Polar side chains are comfortable in water, so a binder that covers them must repay the hydration they lose. That is the problem posed by this mostly helical site on the flagellar protein FliT from Gammaproteobacteria, where a few leucines lie among acids, lysines and glutamines. The binder is a nanobody, with three variable loops (CDR1, CDR2 and CDR3) on a supporting framework. Every structure and every effect on binding described here comes from computation, not experiment.

Target sequence: MDRLRRNQFNKIICLSKEMLDRAGELEWEKVALLEVSRKQLVMRCFSRPTTEHDSEEVAGMIKEILDLNQQVSELGKQSQEQLGTEIHAHNRGRAATSAYLSHTR

Starting nanobody: EVQLQESGGGLVQAGGSLRLSCAASGSTFSIASTGWYRQAPGKQREVVAVIYRAGLTRYVDSVKGRFTISRDNAKNTVYLQMNSLKPEDTAVYYCNVRLRGDPPLEEWGKGTLVTVSS

Residues are numbered sequentially along each chain, not by an antibody scheme. The starting nanobody is the first lead, and each variant is made from the current lead and compared with it.

Q: What happens when CDR2 takes two mutations, arginine 53 to glutamate and leucine 56 to tyrosine?

A: The variant is predicted to bind far worse and is dropped. In the lead, Arg53 forms a salt bridge with the target's Glu25, while Leu56 rests against the target's Leu26, Leu75 and Gln78. The variant cannot be placed reliably on FliT. Charge repulsion at 53 and crowding at 56 are both plausible causes, but the pair does not separate them.

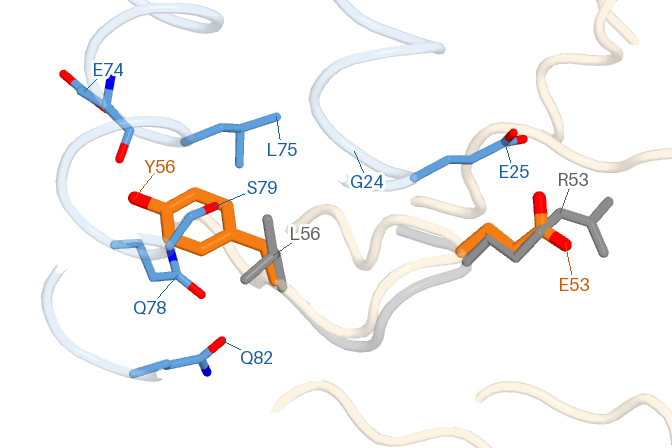
Arginine 53 to glutamate and leucine 56 to tyrosine are laid onto the earlier pose, with old side chains gray, new ones orange, and target residues including Glu25, Leu75 and Gln78 blue. These views use one predicted model apiece and draw its polar contacts as dashes; the description keeps to bonds found in a majority of the models.

Q: How does proline 104 to glycine, in CDR3, affect the design?

A: It is predicted to be harmless but brings no gain, so proline stays. Pro104 lies against the target's Cys14 and Lys17, whereas glycine only grazes Lys17. The packing of the proline ring seems to contribute little.

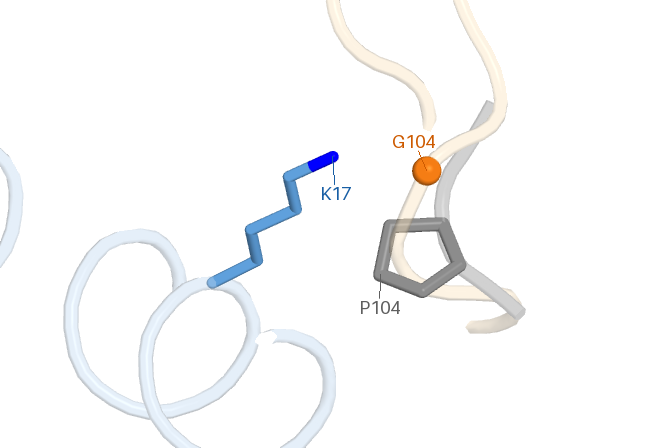
Proline 104 to glycine is shown beside the target's Lys17, with the old binder laid onto the new pose.

Q: What about tyrosine 52 to threonine in CDR2, together with proline 104 to isoleucine?

A: This pair greatly underperforms in silico, and the lead stands. Tyr52 covers the target's Leu20, Gly24 and Leu75, where the lack of a side chain on glycine leaves room for a broad ring. Threonine may be too small to span that patch, although the variant has no dependable pose and the isoleucine could share the blame.

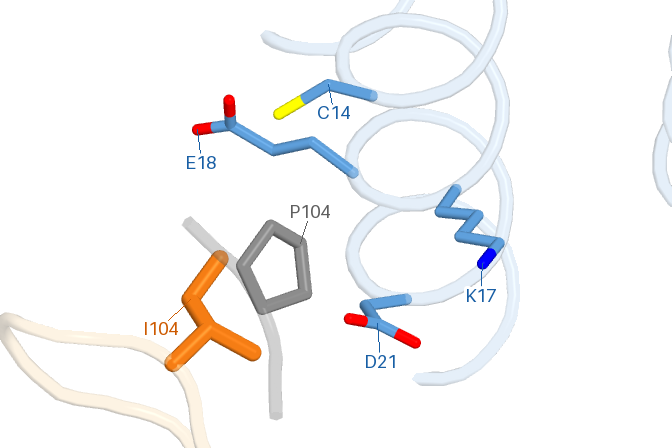
Proline 104 to isoleucine is laid onto the earlier pose near the target's Cys14, Lys17, Glu18 and Asp21.

Q: What follows from alanine 54 to arginine and arginine 58 to serine, both in CDR2?

A: The variant is predicted to bind better and becomes the current lead. Ala54 makes a backbone hydrogen bond with the target's Gly24 and touches Glu25 and Leu26. Arg54 keeps that packing, hydrogen-bonds instead to the backbone of Glu25, and adds a salt bridge to its side chain. Ser58 meets the target's Gln71, as Arg58 does, and also Glu74.

The whole nanobody shifts. Its Val47 reaches the target's Gln71, and the backbone of its Tyr59 bonds to the target's Gln70 and Glu74. In exchange, Ala32 leaves the target's Asp21, Leu56 leaves the target's Leu26, and Arg98 loses a hydrogen bond to the backbone of the target's Lys17. The new charge pair is an appealing explanation, but either mutation could be responsible.

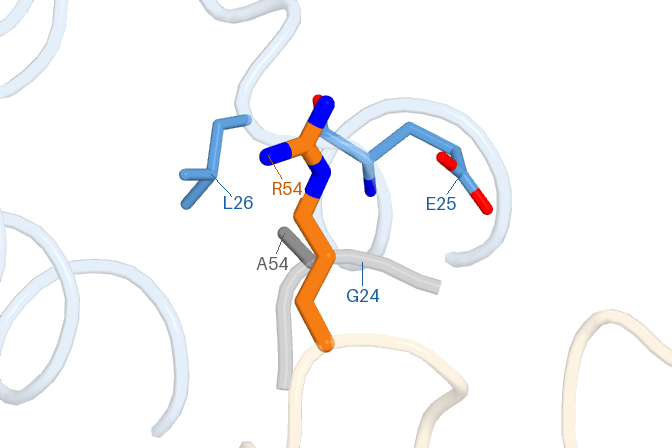
Alanine 54 to arginine is shown with the target's Gly24, Glu25 and Leu26.

Q: Further along CDR2, how do threonine 57 to serine and tyrosine 59 to glutamate fare?

A: They are predicted to weaken binding, and neither is kept. Ser57 preserves the backbone hydrogen bond to the target's Gln78. Glu59, however, loses the backbone bonds to the target's Gln70 and Glu74 and merely brushes Gln70. An acid near Glu74 may push this stretch away, which would show how a side chain can affect bonds made by the backbone.

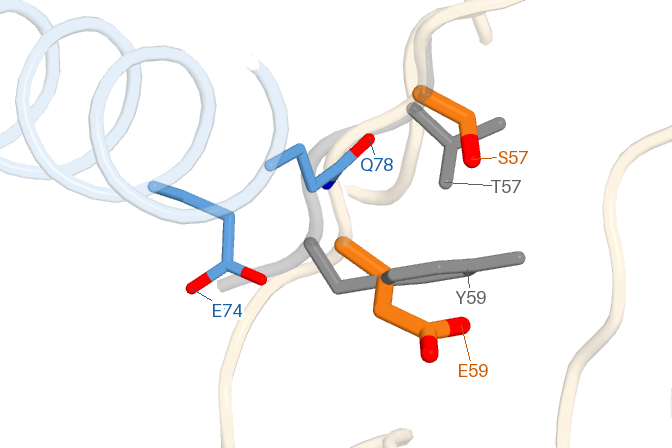
Threonine 57 to serine and tyrosine 59 to glutamate appear with the target's Glu74 and Gln78.

Q: What does arginine 54 to glycine do on its own?

A: It is predicted to be severely damaging, so arginine remains. The salt bridge, hydrogen bond and packing around the target's Glu25 and Leu26 all vanish, as do the more distant backbone bonds of the binder's Tyr59. This single mutation shows that position 54 matters in the model, though glycine may hurt by loosening the loop as well as by removing contacts.

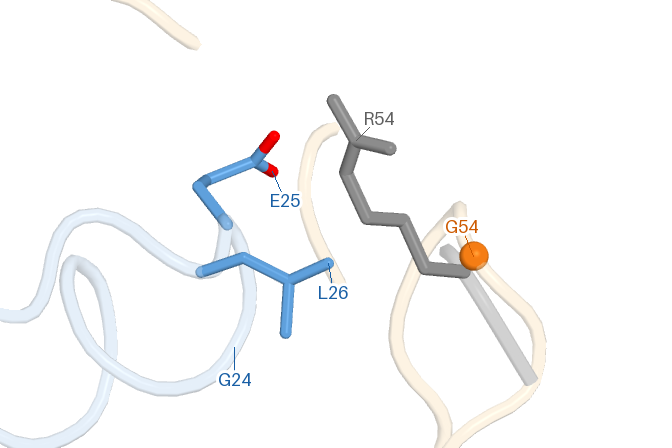
Arginine 54 to glycine is seen against the target's Gly24, Glu25 and Leu26.

Q: And arginine 98 to glutamine, in CDR3?

A: The variant is predicted to bind worse and is set aside. Arg98 forms a salt bridge with the target's Asp21, while neutral glutamine only skims the target's Lys17 and Leu20. Elsewhere, the target's Gln71 gains a hydrogen bond from Tyr52 and loses its packing with Ser58. The missing charge pair is the likeliest cost.

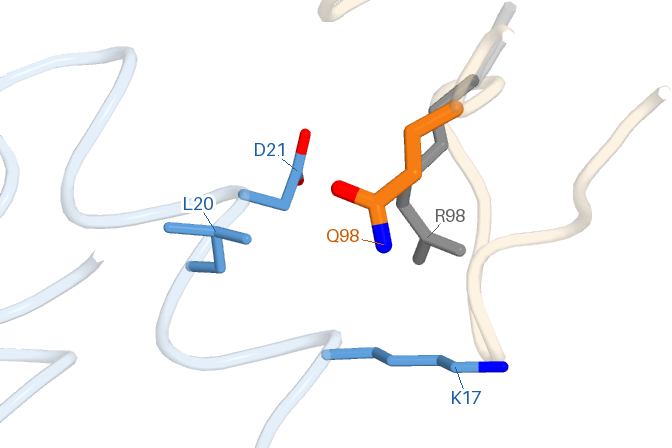
Arginine 98 to glutamine is shown near the target's Lys17, Leu20 and Asp21.

Q: What is the effect of leucine 56 to valine with tyrosine 59 to arginine?

A: Predicted binding weakens sharply, leaving the current lead in place. Leu56 touches the target's Gly24 and Leu75, but the shorter valine reaches only Leu75. Arg59 makes no lasting contact, so the backbone bonds to the target's Gln70 and Glu74 are gone, although Arg98 regains its bond to the backbone of the target's Lys17. With both an acid and a base at 59 losing these bonds, repulsion alone seems an incomplete explanation.

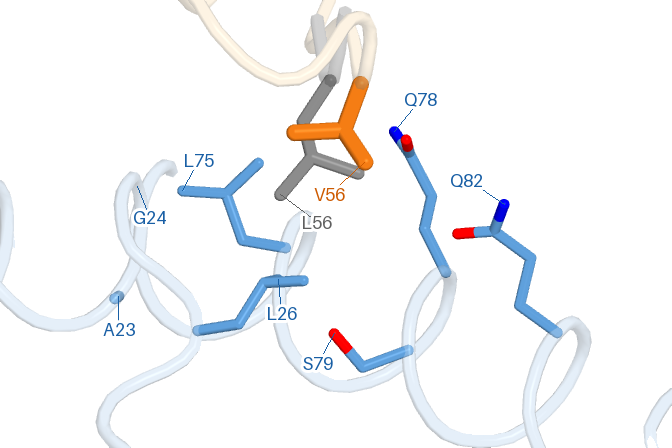
Leucine 56 to valine sits among target residues including Gly24, Leu26, Leu75 and Gln78.

Q: How does the design respond to valine 50 to leucine and serine 58 to histidine, both in CDR2?

A: It underperforms in silico, and both mutations are discarded. Either residue at 50 makes only glancing contact with the target's Gln71. His58 still lies against Gln71 and now hydrogen-bonds to the target's Glu74, but the binder loses the packing of Val47 and both backbone bonds of Tyr59. One new bond apparently fails to repay those losses.

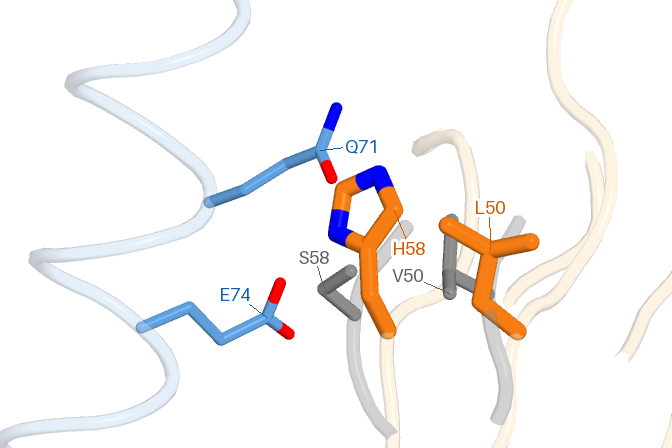
Valine 50 to leucine and serine 58 to histidine are drawn with the target's Gln71 and Glu74.

Q: What comes of tyrosine 52 to glutamate plus tyrosine 59 to phenylalanine?

A: The pair is predicted to be very harmful and is not carried forward. No trustworthy pose emerges to compare with the lead, where Tyr52 covers the target's Leu20, Gly24 and Leu75. Burying a carboxylate on that nonpolar patch should be costly. Phe59 loses only a hydroxyl, but its effect is not isolated.

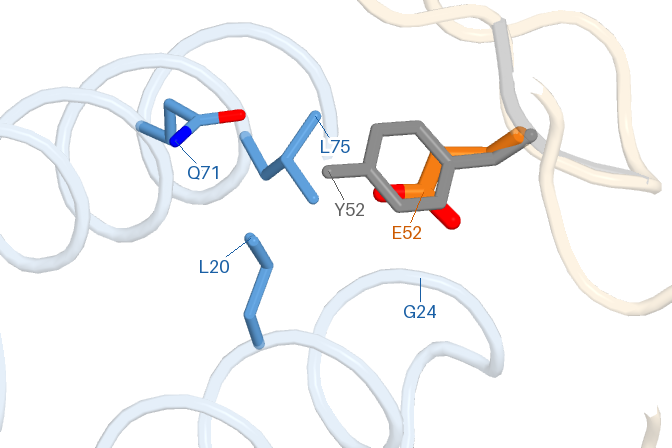
Tyrosine 52 to glutamate is laid onto the earlier pose by the target's Leu20, Gly24, Gln71 and Leu75.

Q: What about tyrosine 52 to phenylalanine, combined with arginine 100 to threonine in CDR3?

A: The combination is predicted to be tolerated, with no clear gain, so the current lead is unchanged. Phe52 covers the target's Leu20, Gly24 and Leu75 just as tyrosine does, suggesting that this packing needs no hydroxyl. Arg100 has only a faint contact with the target's Glu25 in this lead, and threonine has no stable contact.

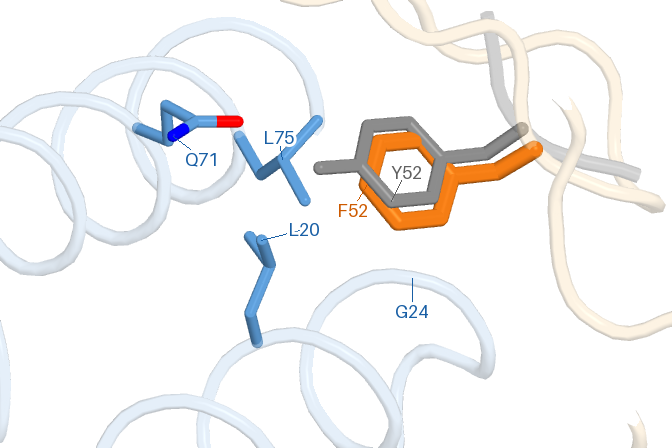
Tyrosine 52 to phenylalanine is shown with the target's Leu20, Gly24, Gln71 and Leu75.

Q: How do alanine 32 to glycine in CDR1 and proline 103 to arginine in CDR3 fare?

A: Together they are predicted to be advantageous, and this variant becomes the current lead. Residue 32 grazes the target's Glu25 before and after, and residue 103 has no settled target contact in either form. The framework's Gln44 gains a hydrogen bond to the backbone of the target's Gly60. Contacts at the mutated positions do not explain the gain.

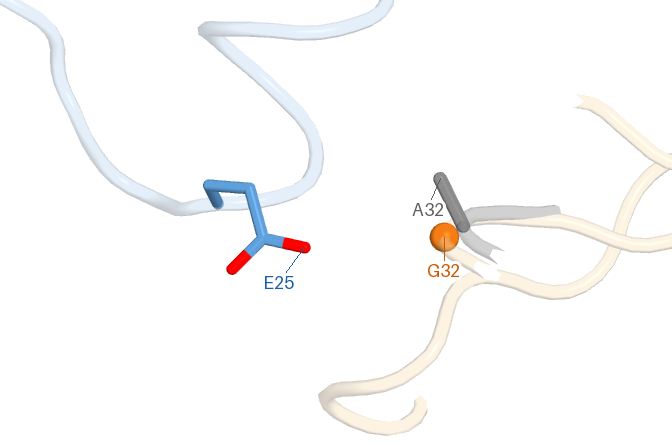
Alanine 32 to glycine appears beside the target's Glu25.

Q: What happens with arginine 54 to asparagine and arginine 100 to leucine?

A: The variant is predicted to bind much worse and is dropped. Asn54 hydrogen-bonds to the backbone of the target's Gly24 but gives up all of arginine's hold on Glu25 and Leu26. Leu100 settles against Glu25 without offering it a countercharge, and the binder's Gln44 loses its bond. Given the glycine result, position 54 is the more probable cause.

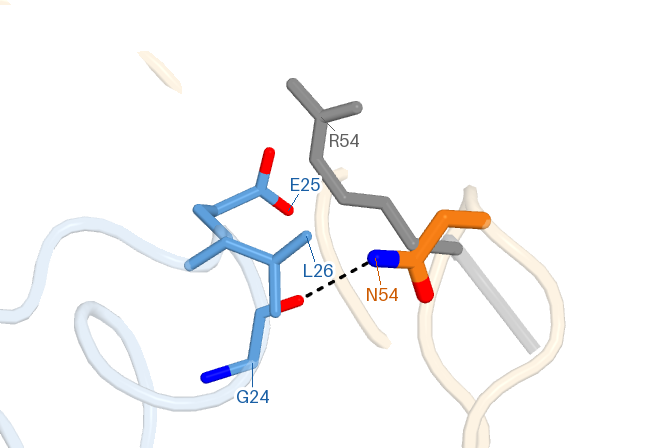
Arginine 54 to asparagine is drawn with the target's Gly24, Glu25 and Leu26.

Q: What is the result of tyrosine 52 to leucine with tyrosine 59 to phenylalanine?

A: It underperforms by a wide margin in silico, so both tyrosines stay. In the lead, Tyr52 covers the nonpolar patch and the Tyr59 backbone bonds to the target's Glu74, but the variant's placement is too uncertain to read contacts from. Position 52 may need a flat ring as well as hydrophobicity. However, Phe59 also accompanies glutamate at 52 and could contribute to both losses.

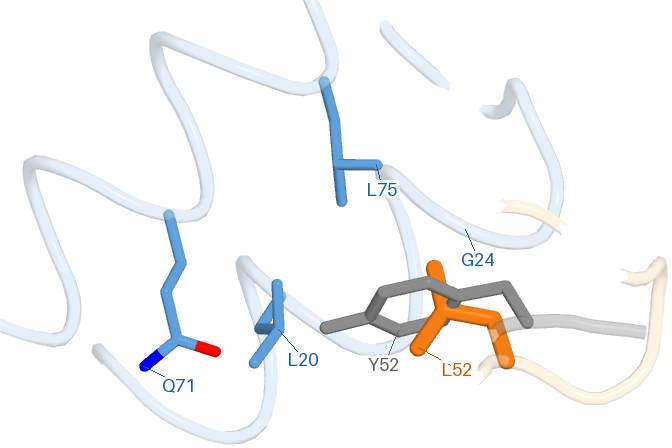
Tyrosine 52 to leucine is seen with the target's Leu20, Gly24, Gln71 and Leu75.

Q: How do leucine 56 to methionine and serine 58 to histidine compare with the current lead?

A: Predicted binding is about the same, and neither is adopted. Leu56 here touches only the target's Leu75, while flexible methionine also reaches Gly24, Leu26 and Gln78. His58 keeps serine's packing against the target's Gln71 but not its hydrogen bond, and Arg54 loses its bond to the backbone of the target's Glu25. Wider packing and lost bonds may cancel.

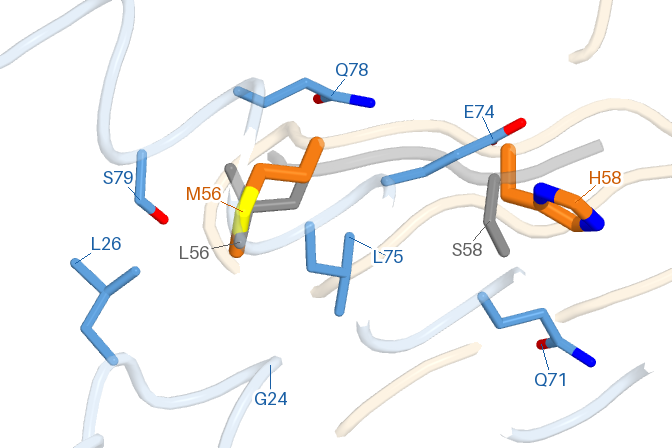
Leucine 56 to methionine and serine 58 to histidine are shown among target residues including Leu26, Gln71, Leu75 and Gln78.

Q: What follows from arginine 54 to alanine and serine 58 to leucine?

A: The pair is predicted to weaken binding and is left behind. Ala54 retains only the contact with the target's Leu26. Leu58 spreads over the target's Gln71, Glu74 and Leu75 but cannot make serine's hydrogen bond. The binder's Leu56 regains Leu26 and its Asp102 pairs with the target's Arg22, while its Gln44, Val47 and Tyr52 each lose a contact. Releasing the target's Glu25 again seems costly, though Leu58 may play a part.

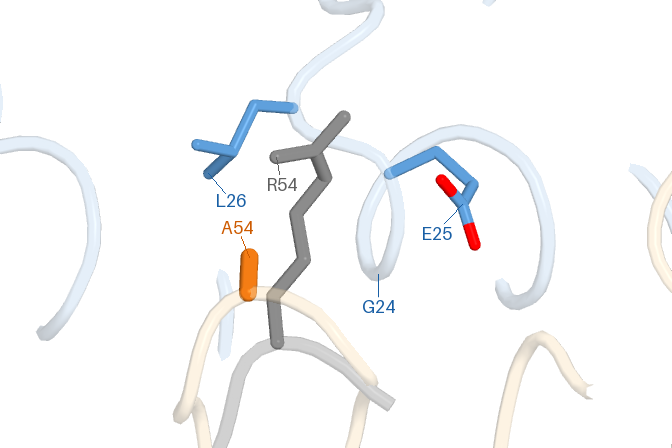
Arginine 54 to alanine appears with the target's Gly24, Glu25 and Leu26.

Q: What does tyrosine 52 to phenylalanine do alone?

A: It is predicted to strengthen binding, and the variant becomes the current lead. The ring still covers the target's Leu20, Gly24 and Leu75, perhaps more cheaply with no hydroxyl to strip of water. Elsewhere, the binder's Glu106 gains a salt bridge with the target's Lys17, while its Asp61 approaches the like-charged Glu74 of the target. The earlier, neutral variant with Phe52 also carries Thr100 and lacks Gly32 and Arg103, so the benefit appears to depend on context.

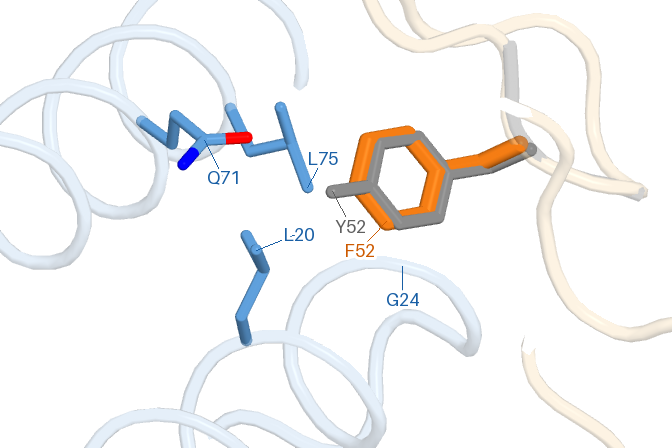
Tyrosine 52 to phenylalanine is drawn against the target's Leu20, Gly24, Gln71 and Leu75.

Q: In CDR3, what about arginine 98 to phenylalanine and arginine 100 to tyrosine?

A: These are predicted to be highly damaging, and both arginines stay. Arg98 pairs with the target's Asp21 while lying against the like-charged Lys17, and Arg100 only brushes the target's Glu25. The model finds no convincing arrangement for the variant. Losing the Asp21 salt bridge would fit the glutamine result, though two bulky rings may add problems of their own.

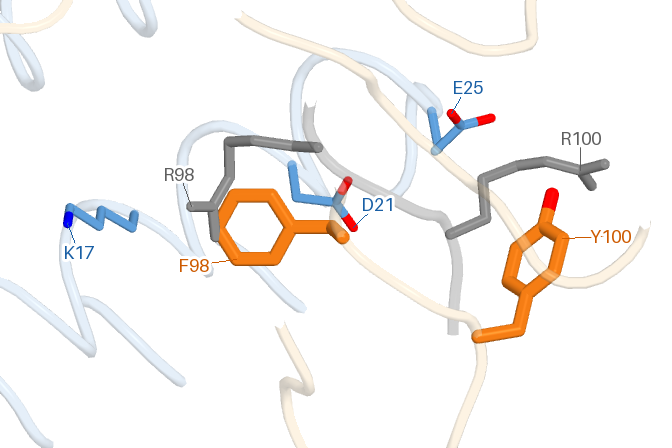
Arginine 98 to phenylalanine and arginine 100 to tyrosine are shown with the target's Lys17, Asp21 and Glu25.

Q: How does the design respond to serine 58 to tyrosine and arginine 103 to proline?

A: It performs about equally in silico, so the current lead is retained. Tyr58 extends serine's packing on the target's Gln71 and Glu74 to Gln70 but loses the hydrogen bond to Gln71. Glu74 loses its backbone bond from the binder's Tyr59 and its salt bridge with the binder's Lys64, but also escapes the binder's Asp61, so these changes may balance. Neither residue at 103 holds a target contact.

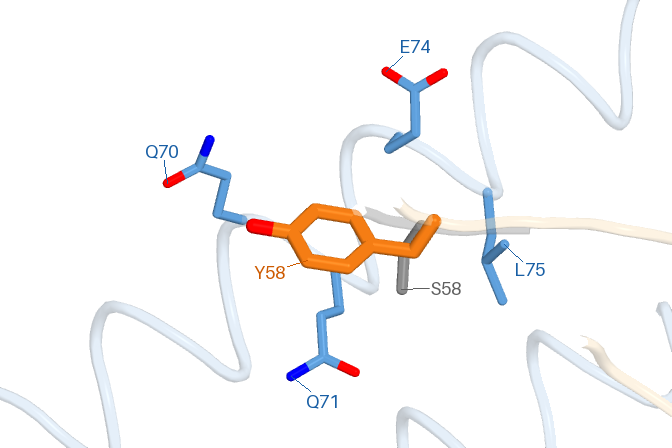
Serine 58 to tyrosine is seen with the target's Gln70, Gln71, Glu74 and Leu75.

The best design overall carries alanine 32 to glycine, tyrosine 52 to phenylalanine, alanine 54 to arginine, arginine 58 to serine and proline 103 to arginine. It is predicted to bind far better than the starting nanobody, and its interface is modelled with confidence.

Final nanobody: EVQLQESGGGLVQAGGSLRLSCAASGSTFSIGSTGWYRQAPGKQREVVAVIFRRGLTSYVDSVKGRFTISRDNAKNTVYLQMNSLKPEDTAVYYCNVRLRGDRPLEEWGKGTLVTVSS

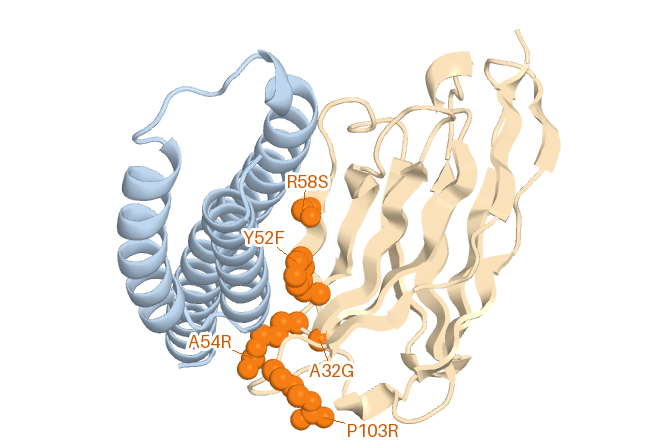
The whole final complex shows the target in pale blue and the binder in pale orange, with side chains that differ from the start as orange spheres.

The predictions favor a binder that covers FliT's small nonpolar patch with CDR2 and pairs with the acids beside it. Position 52 suits an aromatic ring over the target's Leu20, Gly24 and Leu75, with phenylalanine preferred in the final context. Arginine is favored at 54, where it joins Arg53 on the target's Glu25, and at 98, where it pairs with the target's Asp21. Single mutations support all three choices.

Around this core, the predictions favor leucine or methionine at 56 against the target's Leu75, and backbone hydrogen bonds from 57 and 59 to the target's Gln78 and Glu74. Serine at 58 bonds to the target's Gln71, although larger residues are tolerated in some combinations. At the edges, the binder's Glu46, Lys64 and Glu106 form modelled salt bridges with the target's Lys63, Glu74 and Lys17, respectively.

The predictions argue most clearly against removing arginine at 54 or 98. On the weaker evidence of paired mutations, they also disfavor a nonaromatic residue at 52, an acid at 53, valine or tyrosine at 56, and replacing Tyr59. Extra packing brings no predicted gain here when it comes at the expense of existing hydrogen bonds and salt bridges.